Q: A loop tyrosine, with a run of acidic residues just beyond it, marks this site on a BrnT family toxin from Nostocales.

The target is: MSELRFEWDERKAKSNEQKHGVSFNEAETVFYDENARLLYDPEHSLEEDRYILLGMSASLRLLLVCHLYQESQEVIRIISARKATKREHQQYQSFLS

The starting antibody Fv is: VH: EVQLQESGPSLVKPSQTLSLTCSVTGDSISGGIWSWIRKFPGNKLEYMGYIEIYGGTVYHPSLKSRISITRDTSKNQYYLQLNSVTTEDTATYYCARDILDYWGQGTSVTVSS VL: DIVLTQSPATLSVTPGDSVSLSCRASQSVDSYLHWYQQKSHESPRLLIKYANRLNSGIPSRFSGSGSGTDFTLSINSVETEDFGMYFCQQWFGAIPTFGGGTKLEIK

Here is the predicted structure of the unmutated complex.
């Protein structure tokens, strides 16, 4: 992954940072973690094929990043981001094997 | 309706490269996770690896040195290459989507001299 | 590797019986466990996703339960079309793994 393009709604970014303590600028850095993995989580019926990325940010925090991939434009749209739970930390450790 | 179909040779000689194609209709391979799985004689299933929406790949550790999964999004196809095959690679090979909710019909591959 | 152990290896039943199939994981997989049916000469078919969610098009006589390490697939009143192999599969880790399977056969 040499070059990735990101976009987001600035109002959502601000509210996400207030709610979760995670900026979308930090969230995009998770996409460069070679150990990050996509999770398919159907807890919510997601429109537009939403994906969850579990991985380490450049600030060394383990995050879950909910996003869309807009194929025609090759752009990642970040929807939300939060810190990983203890259980998600354990899941991430299995990626490092 | 989503459909996956494997294609490729049914017979491969030892030390050669096994090359398979998965053709997908009813869904775009630019989204999701696209897997290869094989079933050995005796009903043992082995997950081989996947390619995901960003072109990243993850492989089973035992295959990592000789497996390659690639894709052509313009053809809506993804591919398996398995180098240096032996008779132990004789299996039915499947392609599958996402959490493995849709599977191809499978293609039987025999590795024999 | 997360090892999934299925028991019993074979289960012989008469149509109309209710049965339970076990899958045990070597470490917690949370709810990231799925159940598949595979009949002779067919591809696997997803029955239950995420431990207890019935996949679209699957009869309601199938159900799943459990979390963590111990999981159960239940078939209420087995029908003749239910005979075949059943596999559990986890995707908590980097790659999924499969159980060895339970063969459900007619008595």

How do they meet?

A: All structures and binding effects here come from prediction, not from experiment. Numbering is sequential along each chain, and residues without VH or VL belong to the target.

That tyrosine, Tyr40, lies against VH Ile99. CDR-H2 covers the strand residues around Leu38, CDR-L2 meets Pro42 and Glu43, and CDR-L1 and CDR-L3 face the helix from Arg87 to Phe95. Each round mutates the reference, the best design so far.

Q: How does VH I33L/Y54D affect recognition of the target?

A: Predicted recognition suffers badly, and no reliable pose emerges. VH Ile33 in CDR-H1 only grazes Leu38, but VH Tyr54 in CDR-H2 nestles among Met1, Leu38, Tyr69 and Ile76 and hydrogen-bonds to His67. Aspartate probably suits that greasy patch poorly, though the two mutations cannot be separated.

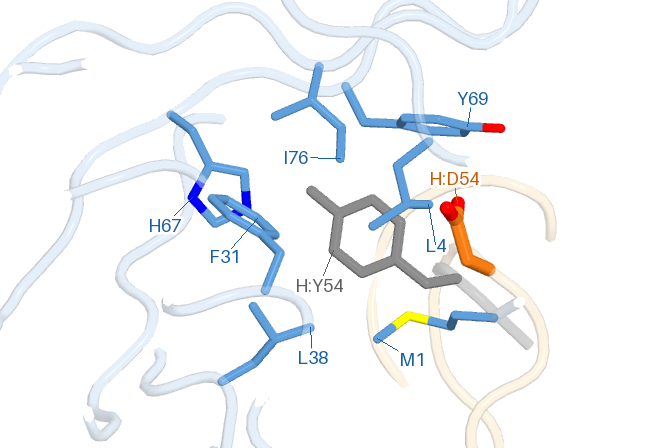
VH Y54D laid onto the earlier pose, with the old side chain gray, the new orange, and target residues including Leu38, His67 and Tyr69 blue. Here and below, any dashes link polar atoms that lie close in one sampled model; a bond that most other predictions lack is treated as absent in the text.

Q: With VL F92W, is binding tightened or loosened?

A: Tightened, by the look of the prediction, so this becomes the reference. Both CDR-L3 rings rest on Gln90 and Gln91, with a backbone hydrogen bond to Gln91. VL Ser28 gains a bond to Arg87, while VL Tyr32 eases off Gln91. The broader ring may cover the helix better.

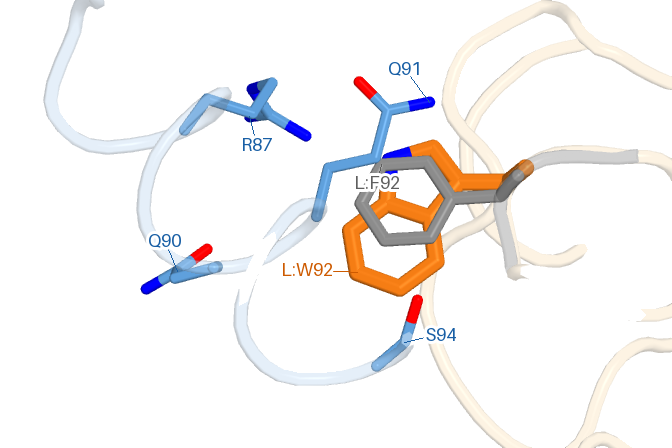
VL F92W beside Arg87, Gln90 and Gln91.

Q: What happens to affinity when VH I29K is introduced?

A: Predicted affinity rises, and the lysine stays. Isoleucine makes no lasting contact from this CDR-H1 position, whereas lysine brushes Glu48. Attraction to the acidic loop plausibly outweighs the contacts VH Ser28 and VH Ser30 lose with Glu71.

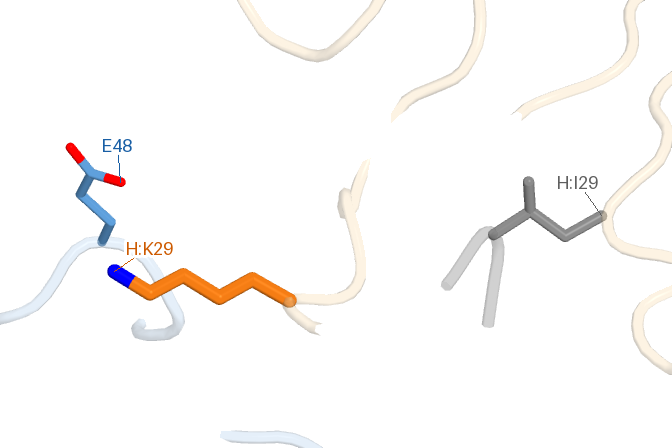
VH I29K near Glu48, with the old binder laid onto the new pose.

Q: Could you explain the effect of VL G93K on recognition?

A: Modelled recognition suffers. The CDR-L3 glycine skims Ser94 and Phe95, while lysine settles against Ser94 and packing grows elsewhere. The contacts do not explain the decline.

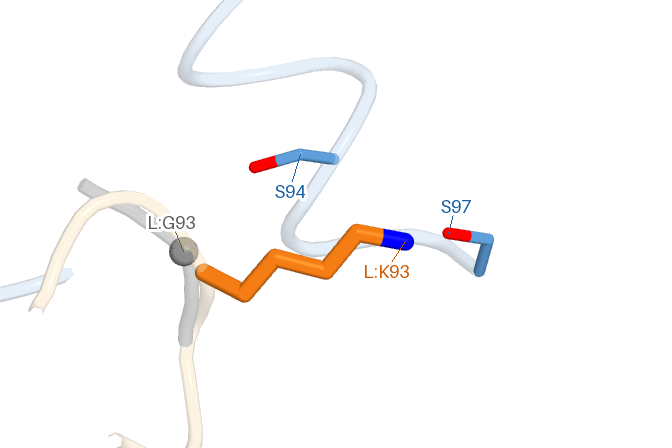
VL G93K beside Ser94 and Ser97.

Q: Does VH G32S/D98P with VL Y32N tighten or loosen binding?

A: It is predicted to loosen it. In CDR-H1, serine loses the backbone hydrogen bond from VH Gly32 to Tyr51. In CDR-L1, asparagine gives up a faint touch on Gln91. VH position 98, in CDR-H3, holds no contact either way. The lost bond may matter, but no single mutation can be blamed.

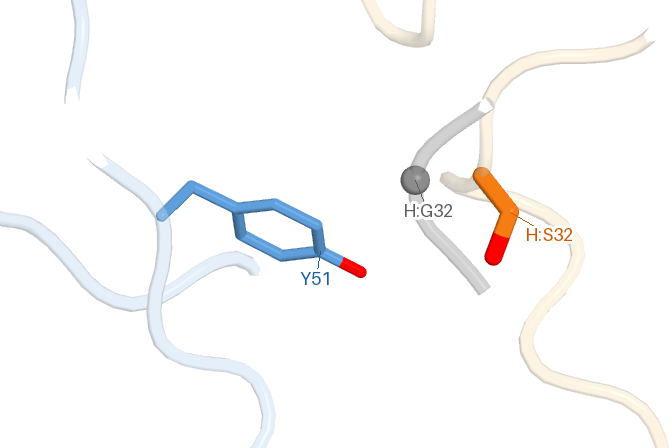
VH G32S beside Tyr51.

Q: What happens to affinity with VH E52D plus VL S28A?

A: Computed affinity rises, and both carry forward. The shorter CDR-H2 acid still leans on Leu38, and VL Ala28 in CDR-L1 gains a backbone hydrogen bond to Arg87. Tyr40 trades a bond with VL Tyr50 for bonds with VH Ile33 and VH Asp98. Better seating around Tyr40 may be the benefit, with credit going to the pair.

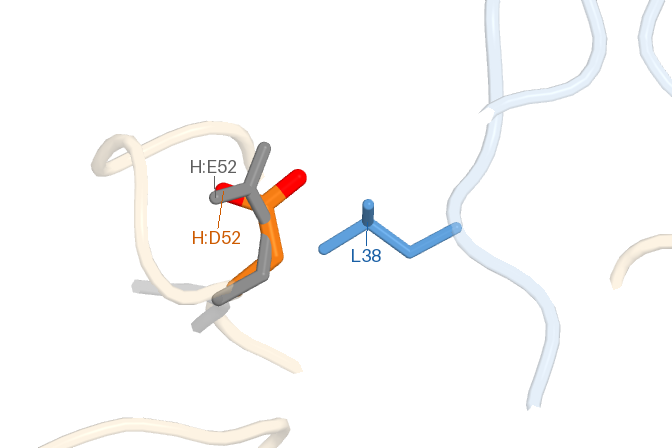
VH E52D beside Leu38.

Q: What does VL N55H do for recognition?

A: Predicted recognition looks essentially the same, so the reference stands. Neither residue engages the target from this CDR-L2 position, and new CDR-H1 hydrogen bonds to Glu47 and Glu71 bring no evident advantage.

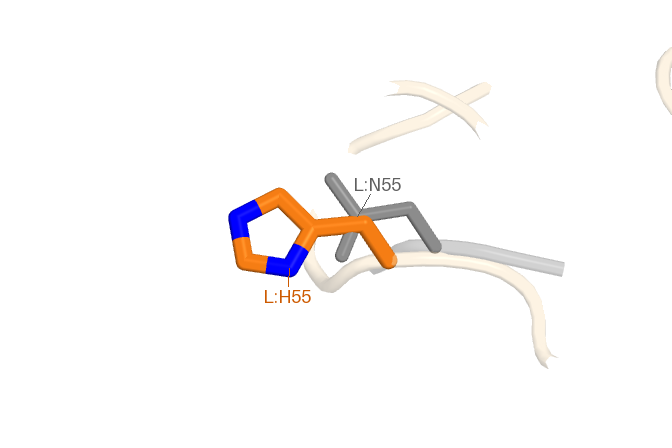
VL N55H, with no target residue close enough to draw.

Q: With VH T57K and VL N55H/P96A, is binding tighter or looser?

A: Tighter in the prediction, and all three join the reference. These positions, in CDR-H2, CDR-L2 and CDR-L3, have no stable contact before or after. VH Lys29 now presses on Glu48 and the VH Ser30 backbone bonds to Tyr51, while VH Ile53 leaves Leu38 and Tyr51. The effect seems indirect, and VL N55H alone does not produce it.

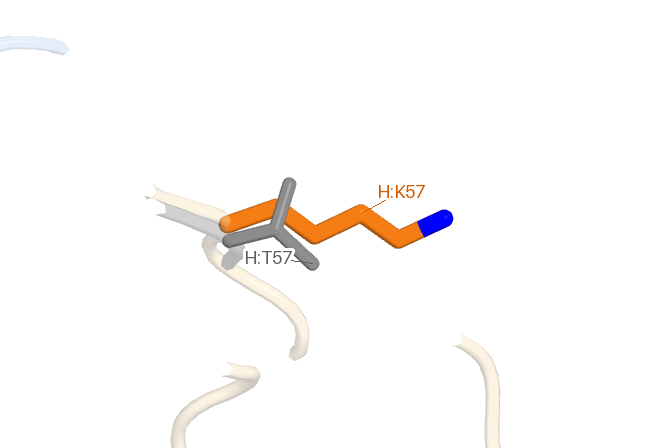
VH T57K, with no target residue in drawing range.

Q: How does affinity respond to VH V58N?

A: Modelled affinity holds steady, and valine stays. Asparagine loses this CDR-H2 position's packing against Arg37, which instead bonds to the VL Ala94 backbone. VH Ile53 regains its packing as CDR-H1 loses bonds to Tyr51, so the exchanges may cancel.

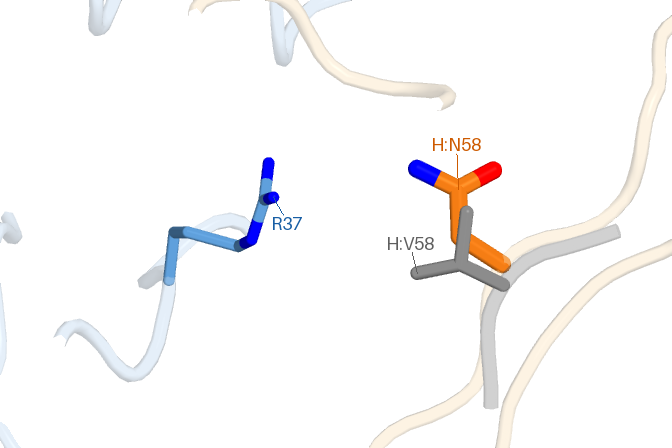
VH V58N near Arg37.

Q: I wonder how VL W92I affects recognition.

A: Predicted recognition suffers greatly. Isoleucine keeps the backbone bond to Gln91 but loses tryptophan's packing across Arg87, Gln90 and Gln91. Together with the phenylalanine comparison, this suggests that these long polar side chains favor a broad, flat ring.

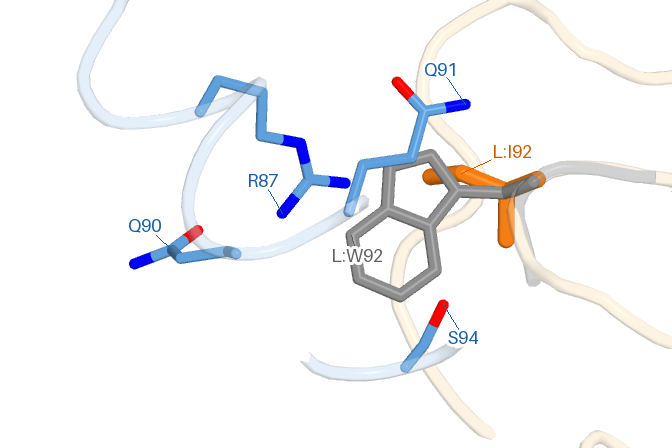
VL W92I beside Arg87, Gln90 and Gln91.

Q: Is binding tightened or loosened by VH G56A?

A: Seemingly neither, as modelled, so glycine remains. Neither residue makes a lasting contact from this spot in CDR-H2, and the added methyl appears tolerated.

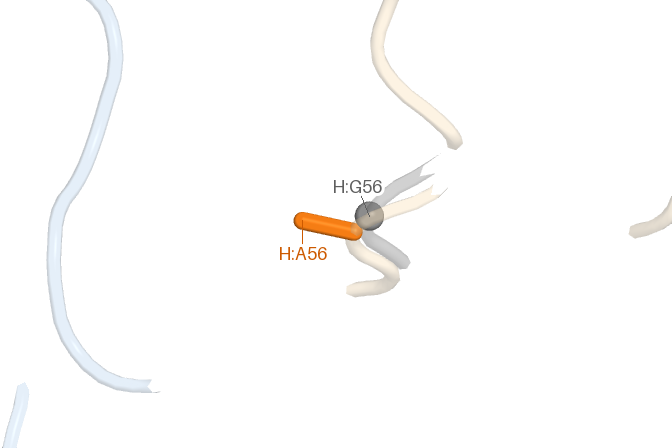
VH G56A, with no target residue near enough to show.

Q: What happens to affinity with VL S31D?

A: Expected affinity falls. Neither CDR-L1 residue holds the target directly, but VH Lys29 loses packing with Glu47 and Glu48, and VH Asp98 approaches the like-charged Asp49. That shift may be the cost, though its link to the mutation is unclear.

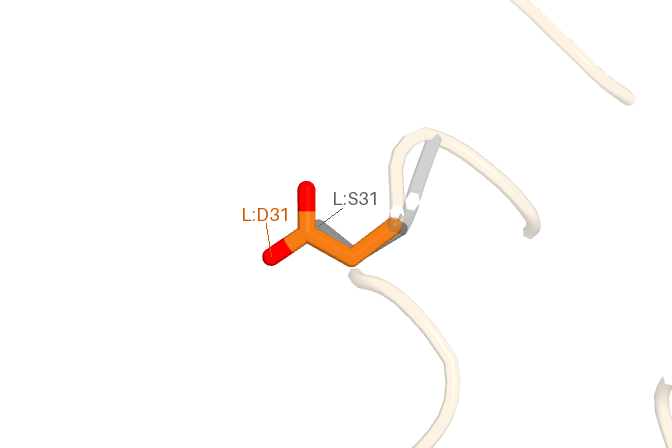
VL S31D, with no target residue close enough to draw.

Q: Could you take me through recognition with VH K29L?

A: Computed recognition suffers. By now VH Lys29 hydrogen-bonds to the backbones of Leu46 and Glu48 and lies along Glu47, Glu48 and Asp49. Leucine makes only a backbone bond to Glu71. Like the original isoleucine, it lacks the charged tip that this loop seems to prefer.

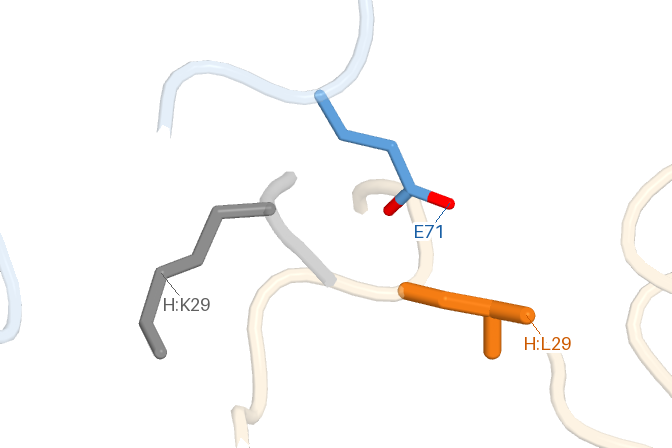
VH K29L near Glu71, with the old binder laid onto the new pose.

Q: With VH I99Y, does binding tighten or loosen?

A: It loosens in the prediction. The CDR-H3 isoleucine sits against Tyr40 and Leu46. Tyrosine contacts Leu39, Tyr40 and His44 and bonds to the Leu39 backbone, but CDR-H1 loses contacts with Glu47, Glu48 and Tyr51. The extra bulk may unsettle the neighboring loop.

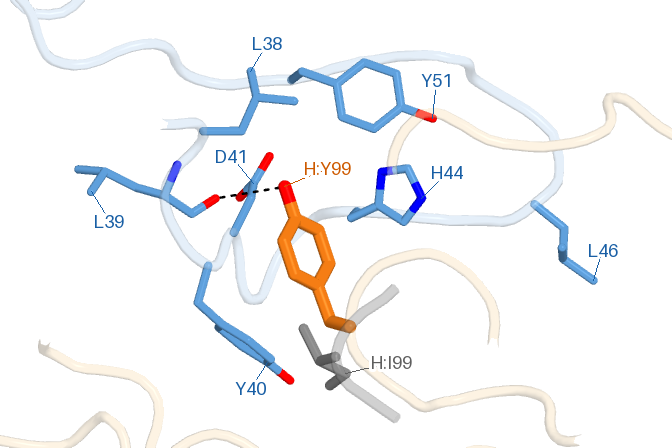
VH I99Y among Leu39, Tyr40, His44 and Leu46.

Q: What becomes of affinity with VH G32P and VL D30M/A94P?

A: Predicted affinity falls sharply. VH Pro32 touches Leu38, Tyr40 and Tyr51 but loses glycine's backbone bond to Tyr51. VL Met30 in CDR-L1 still meets Arg87, without aspartate's salt bridge. VL Pro94 in CDR-L3 keeps Phe95 and adds Ser94. Extra packing apparently cannot replace the polar links, though individual contributions are unknown.

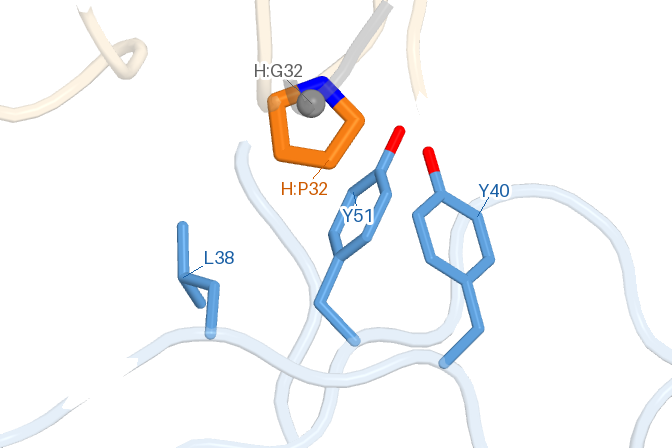
VH G32P beside Leu38, Tyr40 and Tyr51.

Q: How does recognition fare with VL Y50D?

A: It is predicted to suffer severely. The CDR-L2 tyrosine rests on Pro42. Aspartate touches both Pro42 and Tyr40, while VH Ile33 loses its hold on Tyr40. Replacing a ring against proline with a charge, near an acidic loop, is probably costly.

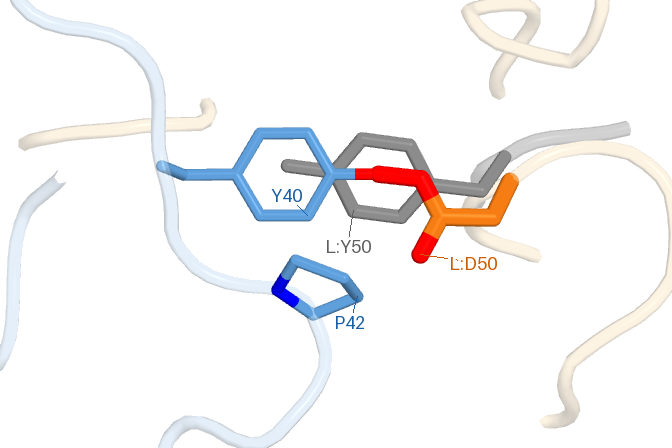
VL Y50D beside Tyr40 and Pro42.

Q: Which design comes out best overall?

A: The one carrying VH I29K/E52D/T57K and VL S28A/N55H/F92W/P96A. It is predicted to bind far better than the start, with a confidently modelled interface.

Its sequence is: VH: EVQLQESGPSLVKPSQTLSLTCSVTGDSKSGGIWSWIRKFPGNKLEYMGYIDIYGGKVYHPSLKSRISITRDTSKNQYYLQLNSVTTEDTATYYCARDILDYWGQGTSVTVSS VL: DIVLTQSPATLSVTPGDSVSLSCRASQAVDSYLHWYQQKSHESPRLLIKYANRLHSGIPSRFSGSGSGTDFTLSINSVETEDFGMYFCQQWWGAIATFGGGTKLEIK

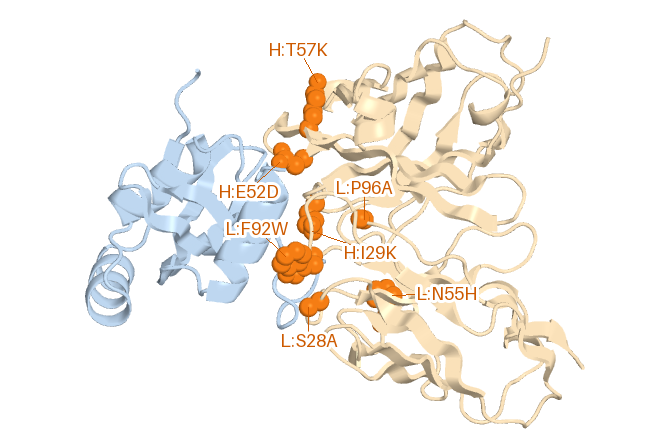
The final complex, with the target pale blue, the binder pale orange and side chains that differ from the start as orange spheres.

Q: What does this target want from a binder?

A: Most directly, the predictions favor a broad aromatic at VL 92 against the helix, lysine at VH 29 by the acidic loop, tyrosine at VL 50 on Pro42, and isoleucine over a bulkier ring at VH 99 beside Tyr40.

Less certainly, since the evidence comes from combined mutations, they favor tyrosine at VH 54 in the Leu38 patch, glycine at VH 32 bonding to Tyr51, and an acid at VL 30 facing Arg87.

They disfavor swapping interface rings for acids or smaller aliphatics, and adding local packing at the expense of CDR-H1's hold on Tyr40, Tyr51 and the acidic loop.